# Mutants of a minibinder against CheW

The target is the chemotaxis protein CheW from Bacillota.

Target sequence: MSNELVTENKVIVFQLKDEEFAVSVQQVGGIERMVTITRVPNTADFVKGVINLRGVVTPIIDLRTRLGIEESPYNESTRIIIVNLEEMEVGLIVDAANDVMDIPSTVIEPAPEVIGAVNADYIDGVAKLDNRLLILLDLKKVLTNEEIGELKMVEGQ

Starting minibinder sequence: PSAEELQEMAEKGFKAYIRYANETNTSMDPELLEIFKKLLNADPEDAAREFEEYRRLLEELMQ

Modelled complex:
């Protein structure tokens, strides 16, 4: 009797405003408390600047601004999720980092046309677990190649 | 422990670590984060080795 392979998605769950999002845990290199961000001039409005992360200059974007979600003031729950994108680390400001979960592929559905203010182009799908709705982000779709190039220039300074 | 047991243990530990970091407003230790990531994806062939890496890292951090 052969074992059935179940495709599983191990994700970090975070919050932007009133909605929960998720990204693959394998893309995450850190979950940091908020620290002072050094502003970098002449960048897109979602690029908040850089931090010194253990000796490495790391560009920081506000994921709320990038996705068109209203920003709240930073507070004790605000986190910076460090992700790996195209051989670069980028920090994503989020309203809270809530959980790590295993999401069975069987509960993942295609993104509906409208999920709050978020453009479906950035979304791999949605998962409904208990009374939670998780929006699965595709980080490769969130930033264009041009925007990734801009962040690499910011990282290099 | 089996790969499934390692994955369950890692998920529970990671959830607890996230909660702890949130309650204390601290950043997660990057080496421990990487261990949790490995254990969450442990496969049967590598389970014992990955468990030993976890044990060794915890011992070093606890010193």
């Amino acid at each position: 009797m052969s074992n059935e392979l179940v495709t599983e998605n191990k994700v970090i769950v975070f919050q932007l405003k009133d909605e929960e999002f998720a990204v693959s845990v394998q893309q995450v290199g850190g979950i940091e408390r908020m620290v002072t961000i050094t502003r970098v001039p002449n960048t897109a409005d979602f690029v908040k600047g850089v931090i010194n992360l253990r000796g490495v200059v790391t560009p920081i974007i506000d994921l709320r601004t990038r996705l068109g979600i209203e920003e709240s003031p930073y507070n004790e729950s605000t986190r910076i999720i460090i992700v790996n994108l195209e051989e670069m680390e980028v920090g994503l400001i989020v309203d809270a980092a809530n959980d790590v979960m295993d999401i069975p592929s069987t509960v993942i559905e295609p993104a509906p046309e409208v999920i709050g203010a978020v453009n479906a182009d950035y979304i791999d799908g949605v998962a409904k677990l208990d009374n939670r709705l998780l929006i699965l982000l595709d980080l490769k779709k969130v930033l264009t190649n041009e925007e990734i190039g801009e962040l690499k220039m910011v990282e290099g300074q | 422990p089996s790969a499934e047991e390692l994955q369950e243990m890692a998920e529970k530990g990671f959830k607890a670590y996230i909660r702890y970091a949130n309650e204390t407003n601290t950043s997660m230790d990057p080496e421990l984060l990487e261990i949790f990531k490995k254990l969450l994806n442990a496969d049967p062939e590598d389970a014992a080795r990955e468990f030993e890496e976890y044990r060794r890292l915890l011992e070093e951090l606890m010193q």

All structures and effects on binding described here come from computational prediction, not laboratory measurement.

## K15R + T26H + S27D + L33K

The K15R + T26H + S27D + L33K mutations severely compromise predicted affinity relative to the starting design, which is the initial running best. In that design, K15 forms a salt bridge with target D99, T26 grazes target R33, S27 hydrogen-bonds to target E32 and R33, and L33 rests on target G29 and G30. The mutant cannot be placed reliably, and the four effects cannot be separated.

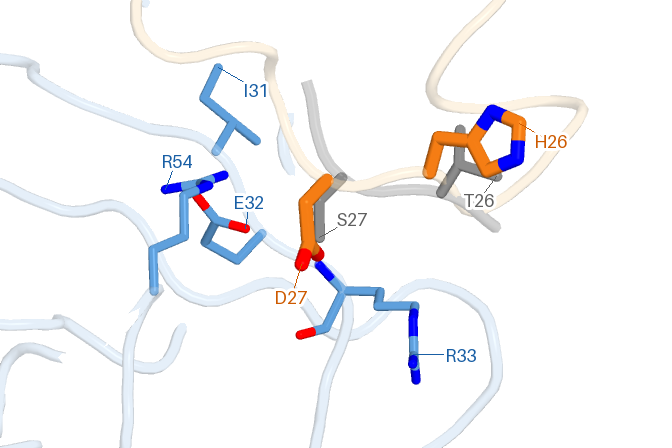
S27D and T26H near target I31, E32, R33 and R54, with the mutant laid onto the earlier pose (old side chains gray, new ones orange, target residues blue). These views use one predicted model apiece and draw its polar contacts as dashes; the description keeps to bonds found in a majority of the models.

## S27G

For S27G, the predicted outcome is a large loss of affinity. The serine sits in the loop between the binder's first two helices, bonding to target E32 and the backbone of target R33. Glycine removes the hydroxyl and adds flexibility, either of which could explain why no dependable pose emerges.

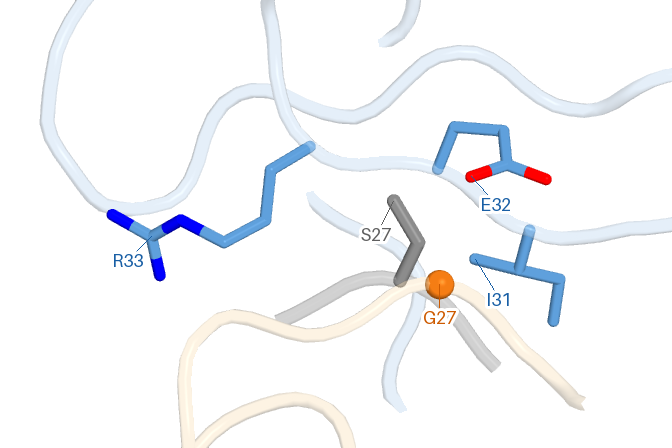
S27G beside target I31, E32 and R33.

## Q7W + F14V + K37F + N41T

The modelled consequence of Q7W + F14V + K37F + N41T is greatly weakened binding. W7 reaches target L5 and T41 packs against target Q26, where the original residues made only glancing contacts. However, V14 keeps only V100 of the target's hydrophobic I12, V25 and V100 patch. F37 meets target I12, V25 and V28 but cannot make the lysine's hydrogen bond to the V28 backbone. The added packing apparently fails to offset these losses.

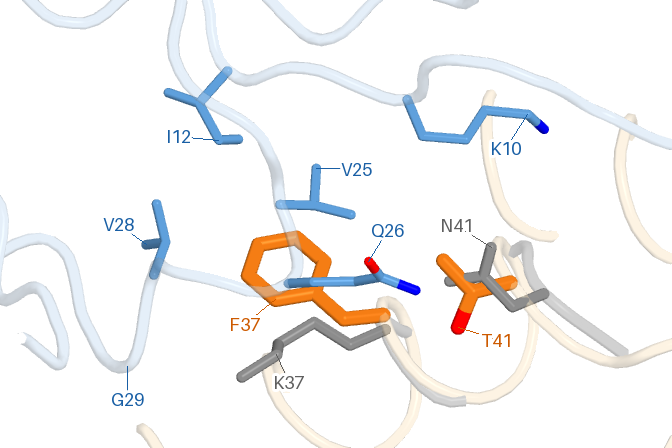
K37F and N41T among target K10, I12, V25, Q26, V28 and G29.

## E11R + N22Q + N25Q + M28Y

With E11R + N22Q + N25Q + M28Y, the binder is predicted to grip the target far worse. Originally, E11 barely reaches the target, both asparagines hydrogen-bond to target R79, and M28 pairs backbone to backbone with target I31. The mutant's placement is uncertain, so no single mutation can be blamed.

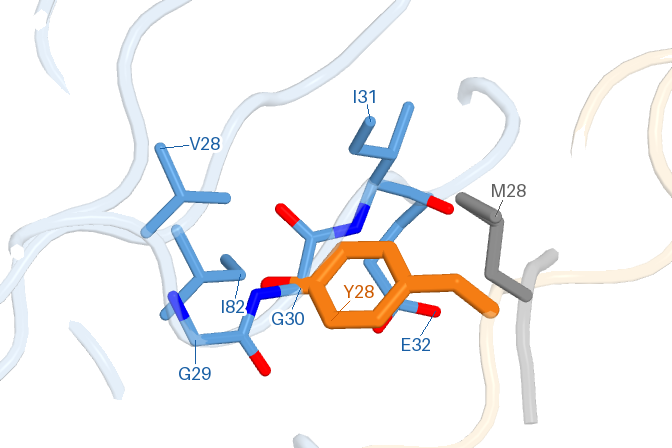
M28Y near target V28, G29, G30, I31, E32 and I82, with the mutant laid onto the earlier pose.

## K15V + N25Y + P30E + K37M

The K15V + N25Y + P30E + K37M mutant is expected to associate much less readily than the running best. It replaces the binder's partners for target D99 (K15), R79 (N25), R54 (P30) and the V28 backbone (K37). No reliable complex results, plausibly because several polar anchors disappear at once.

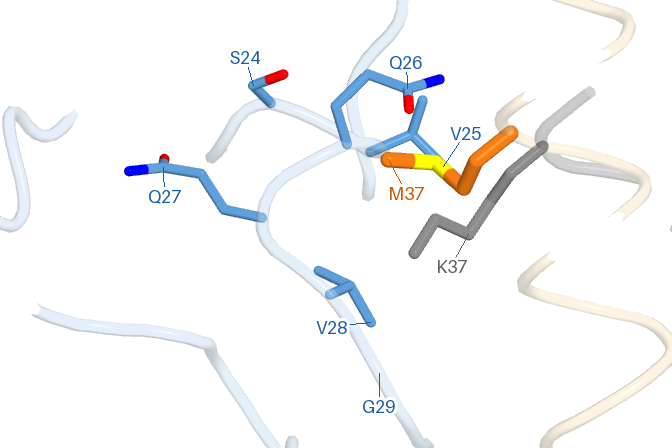
K37M near target S24 through G29, with the mutant laid onto the earlier pose.

## Q7R + I18A + N25G + P30R

Q7R + I18A + N25G + P30R sharply weakens predicted binding. R7 finds no stable partner, and A18 touches target N98 in place of the isoleucine's D99 and V100. G25 gives up the hydrogen bond to target R79, while R30 brings positive charge close to target R54. Binder E11 gains a salt bridge with target K10, but binder F14 leaves target I12 and V25. Thinner packing and charge repulsion may both contribute.

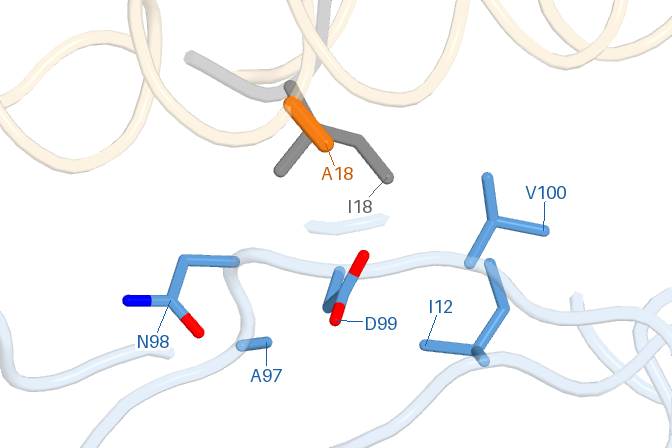
I18A facing target I12, A97, N98, D99 and V100.

## K15P + A21F + N22V + L33F

The K15P + A21F + N22V + L33F mutations badly compromise computed affinity, leaving no trustworthy pose. Proline removes the salt bridge to target D99 and may distort helix 1, and valine cannot reproduce the side-chain hydrogen bonding of N22 near target R79. The phenylalanines add bulk beside target R79 and over target G29 and G30. Any of these could be responsible.

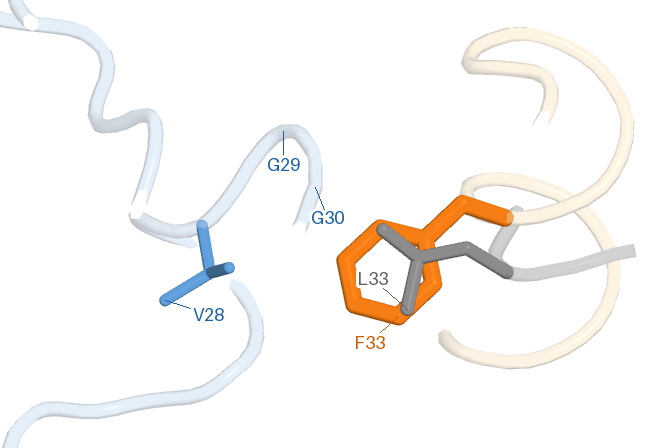
L33F beside target V28, G29 and G30.

## K37L

The prediction for K37L is a steep loss of affinity. From helix 2, the lysine lays its aliphatic stem against target V25 and Q26 and hydrogen-bonds to the target V28 backbone. Leucine is shorter, branched and lacks a side-chain donor. The mutant has no convincing pose, suggesting that hydrophobicity alone is insufficient here.

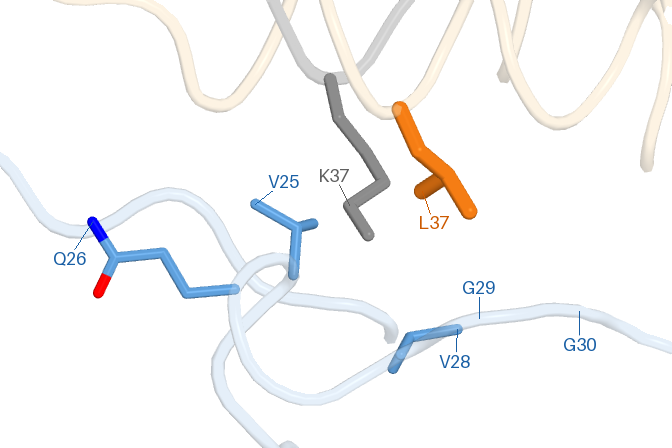
K37L near target V25, Q26, V28, G29 and G30.

## Y54H

The expected consequence of Y54H is essentially preserved binding. This binder position lies in helix 3, and neither tyrosine nor histidine makes lasting contact with the target, which probably explains the indifference. The mutation is not carried forward, and the starting design remains the running best.

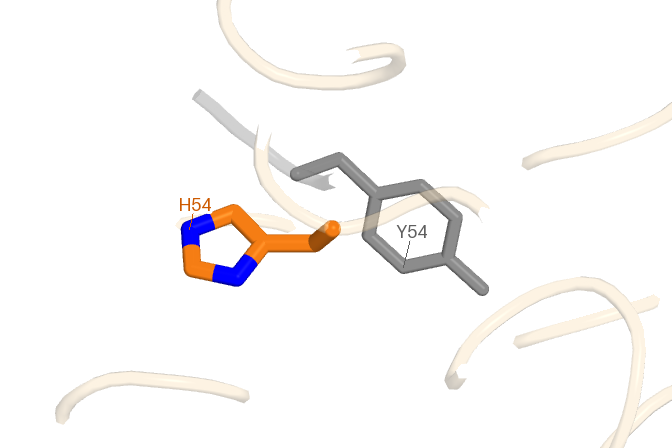
Y54H, with the old binder laid onto the new pose and no target residue close enough to draw.

## K37Q

With K37Q, the modelled binder grips the target much worse. Glutamine still packs against target V25 and hydrogen-bonds to the backbones of target V25 and V28. It loses the packing on target Q26, and binder L40 loses its backbone hydrogen bond to target K10. A donor alone therefore seems inadequate, and the lysine's reach or charge may also matter.

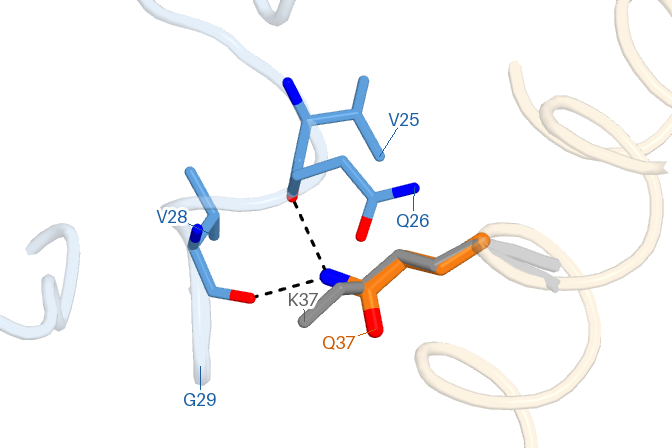
K37Q beside target V25, Q26, V28 and G29.

## S27Y

The S27Y mutant is predicted to associate far less readily than the running best, and its position on the target is unresolved. Tyrosine retains a hydroxyl but carries it at the end of a large ring. It probably cannot reproduce the serine's close-range hydrogen bonding along target E32 and R33.

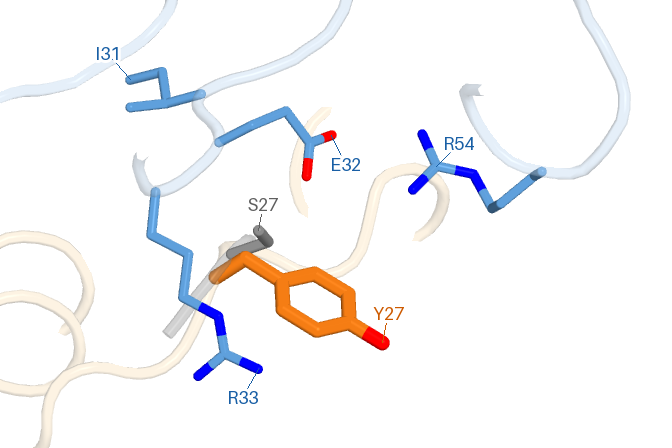
S27Y near target I31, E32, R33 and R54.

## N25E

N25E greatly weakens computed binding. Although glutamate could in principle pair with target R79, it loses the asparagine's hydrogen bond to that residue and lies against target E76, another acid. The pose shifts, separating binder F14 from target I12 and V25, and binder L33 from target G30. The neutral amide appears better suited to this site of mixed charge.

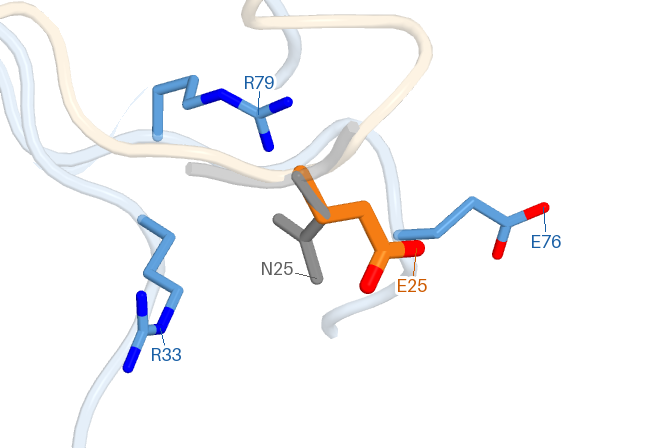
N25E among target R33, E76 and R79.

## I18Y + N25D + P30Y + N41Y

The I18Y + N25D + P30Y + N41Y mutations heavily compromise predicted affinity. Tyrosines replace the binder residues that face target D99 and V100 (I18), R54 (P30), and K10 and Q26 (N41), while an acid replaces the amide bonded to target R79. Crowding or the added charge could be at fault, but without a reliable pose the cause stays open.

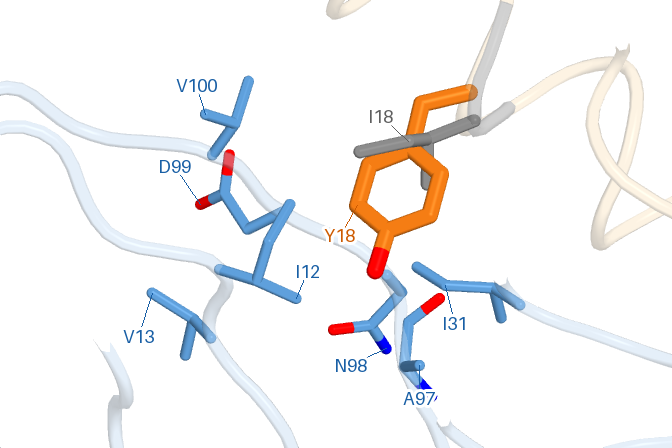
I18Y near target I12, V13, I31 and A97 through V100.

## K37R

For K37R, the computed outcome is a large loss of affinity. Arginine preserves the positive charge, the packing on target V25 and the hydrogen bond to the target V28 backbone. As with glutamine, however, packing on target Q26 and the bond from binder L40 to target K10 are lost. These modest changes do not fully explain the size of the drop, but they suggest that shape matters beyond charge.

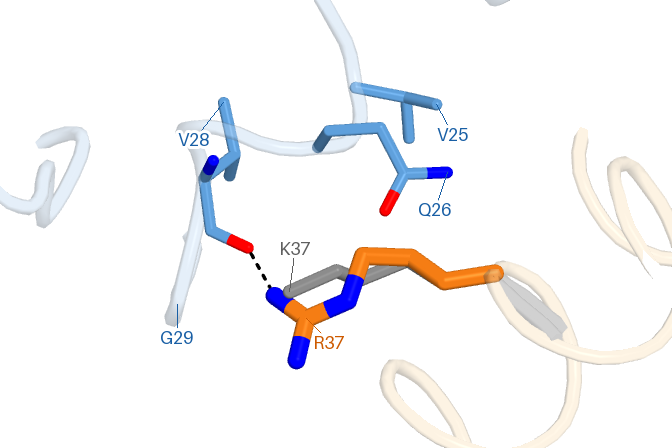
K37R beside target V25, Q26, V28 and G29.

## Q7Y + N22W + S27R + M28Y

The predicted consequence of Q7Y + N22W + S27R + M28Y is severely weakened binding, with no credible pose. Q7 is peripheral, but the other three residues hydrogen-bond to the target: N22 to R79 and A97, S27 to E32 and R33, and M28 through its backbone to I31. Bulkier replacements may keep this segment from approaching closely, though none is tested alone.

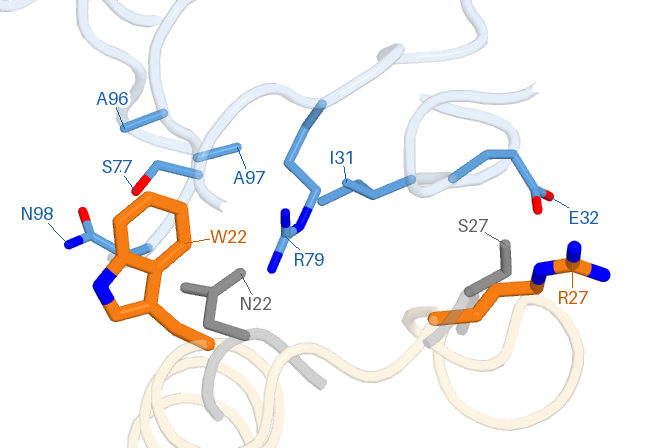
S27R and N22W near target I31, E32, S77, R79, A96, A97 and N98.

## K37M

With K37M alone, the binder is expected to grip the target far worse, and it again lacks a dependable pose. Methionine resembles the lysine's unbranched stem but has no amino group to offer the target V28 backbone. Together with the leucine, glutamine and arginine mutants, this suggests that the site needs both the slender shape and the charged tip.

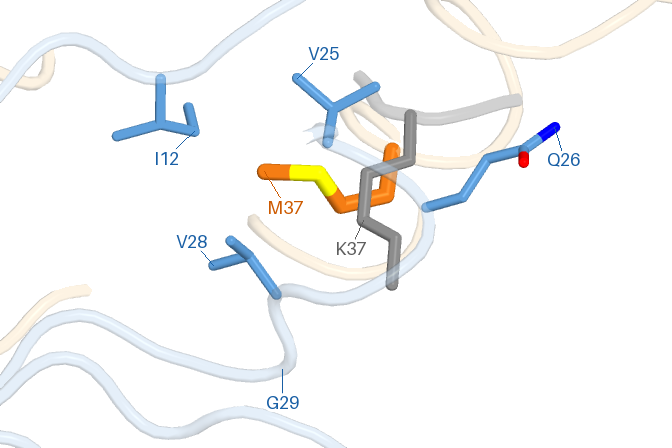
K37M near target I12, V25, Q26, V28 and G29.

## S27D

The S27D mutant is modelled to associate less readily than the running best, though the loss is smaller than with glycine or tyrosine. Aspartate keeps the hydrogen bond to the target R33 backbone and adds a salt bridge with that arginine. It also replaces the hydrogen bond to target E32 with a close approach of like charges, and binder N25 trades its bond to target R79 for a backbone bond to target R33. A small polar residue seems to fit, but the negative charge probably carries a cost.

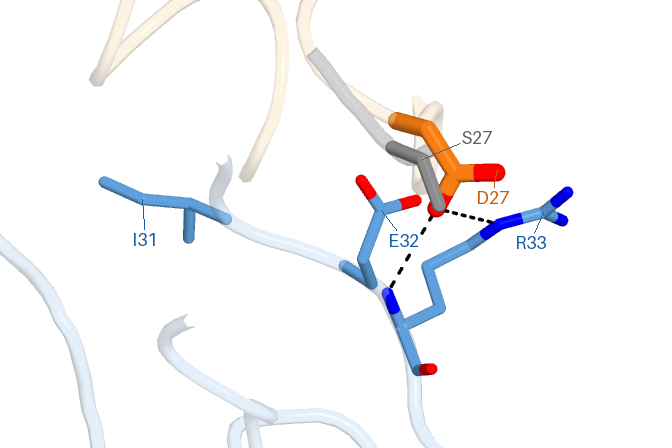
S27D beside target I31, E32 and R33.

## I18M

I18M strengthens predicted binding. From helix 1, methionine keeps the isoleucine's contacts with target D99 and V100 and extends to target I12 and N98. The surroundings adjust: binder F14 leaves target I12 and V25, binder L33 leaves target G30, binder F36 settles onto target V25 and V100, and binder E11 forms a salt bridge with target K10. The longer, flexible side chain likely fills the space between these target strands more completely. This mutant becomes the running best.

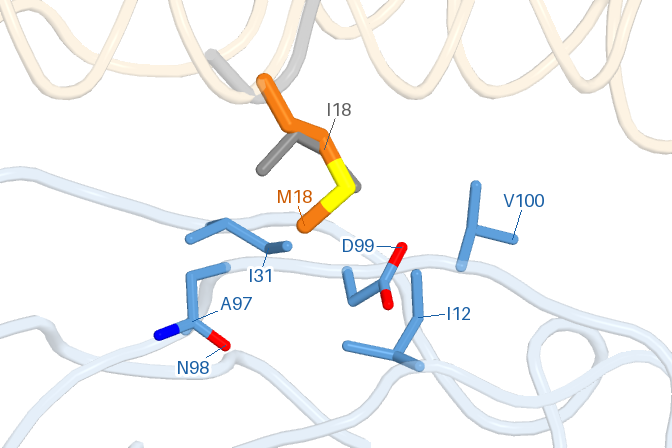
I18M among target I12, I31, A97, N98, D99 and V100.

## E11L + N22Q + T26E + M28V

The E11L + N22Q + T26E + M28V mutations, added to I18M, boost predicted affinity further. L11 gives up the salt bridge with target K10, but it removes a negative charge near target D102 and packs against target V100, M101 and D102. Q22 loses the asparagine's side-chain bond to target R79 while keeping the backbone one. It also hydrogen-bonds to the backbones of target S77 and A97 and packs against target R79, A96 and N98.

E26 only brushes target R33 and R79, and V28 preserves the methionine's backbone pairing and packing with target I31. Binder M18 now reaches target I31 as well, binder A21 bonds through its backbone to target R79, and binder K15 no longer packs on target V100. The gain cannot be assigned to one mutation, and N22Q also appears in an earlier combination predicted to bind poorly. All four are carried forward.

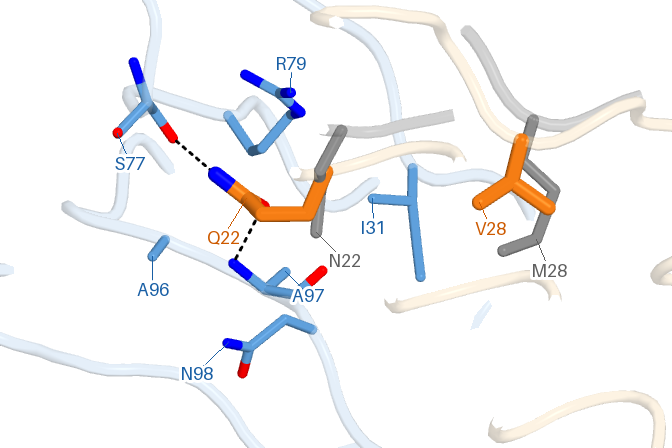
N22Q and M28V near target I31, S77, R79, A96, A97 and N98.

## What the predictions favor for CheW

The best design overall carries E11L + I18M + N22Q + T26E + M28V. It has a confidently modelled interface and is predicted to bind far better than the starting design.

Final minibinder sequence: PSAEELQEMALKGFKAYMRYAQETNESVDPELLEIFKKLLNADPEDAAREFEEYRRLLEELMQ

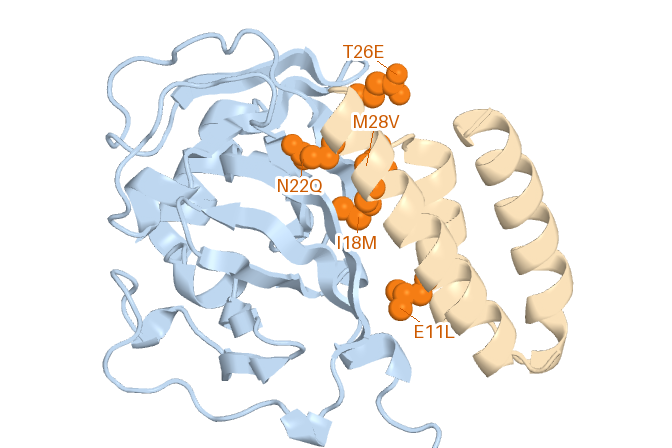
The whole final complex, with the target pale blue, the binder pale orange and the side chains that differ from the start as orange spheres.

The predictions favor hydrophobic coverage around target V100, supplied by binder L11, F14, M18 and F36. The clearest gain comes from a long, flexible methionine at binder position 18, which also reaches target I12 and I31. Beside this patch, binder K15 provides a positive partner for target D99.

Around target R79, the favored design uses neutral amides at binder positions 22 and 25. The loop follows the target's I31 to R33 strand, with a small, uncharged serine at binder position 27 and backbone pairing at position 28, where methionine and valine both fit. In helix 2, binder P30, L33 and L40 pack against the target, and position 37 favors lysine over every alternative tried.

The predictions argue against replacing binder K37, even with arginine, against glycine or a bulky ring at binder position 27, and against acids at binder positions 25 and 27, which face target E76 and E32. Large aromatics introduced at the interface also accompany predicted losses, although mostly in combinations that leave their individual effects unknown.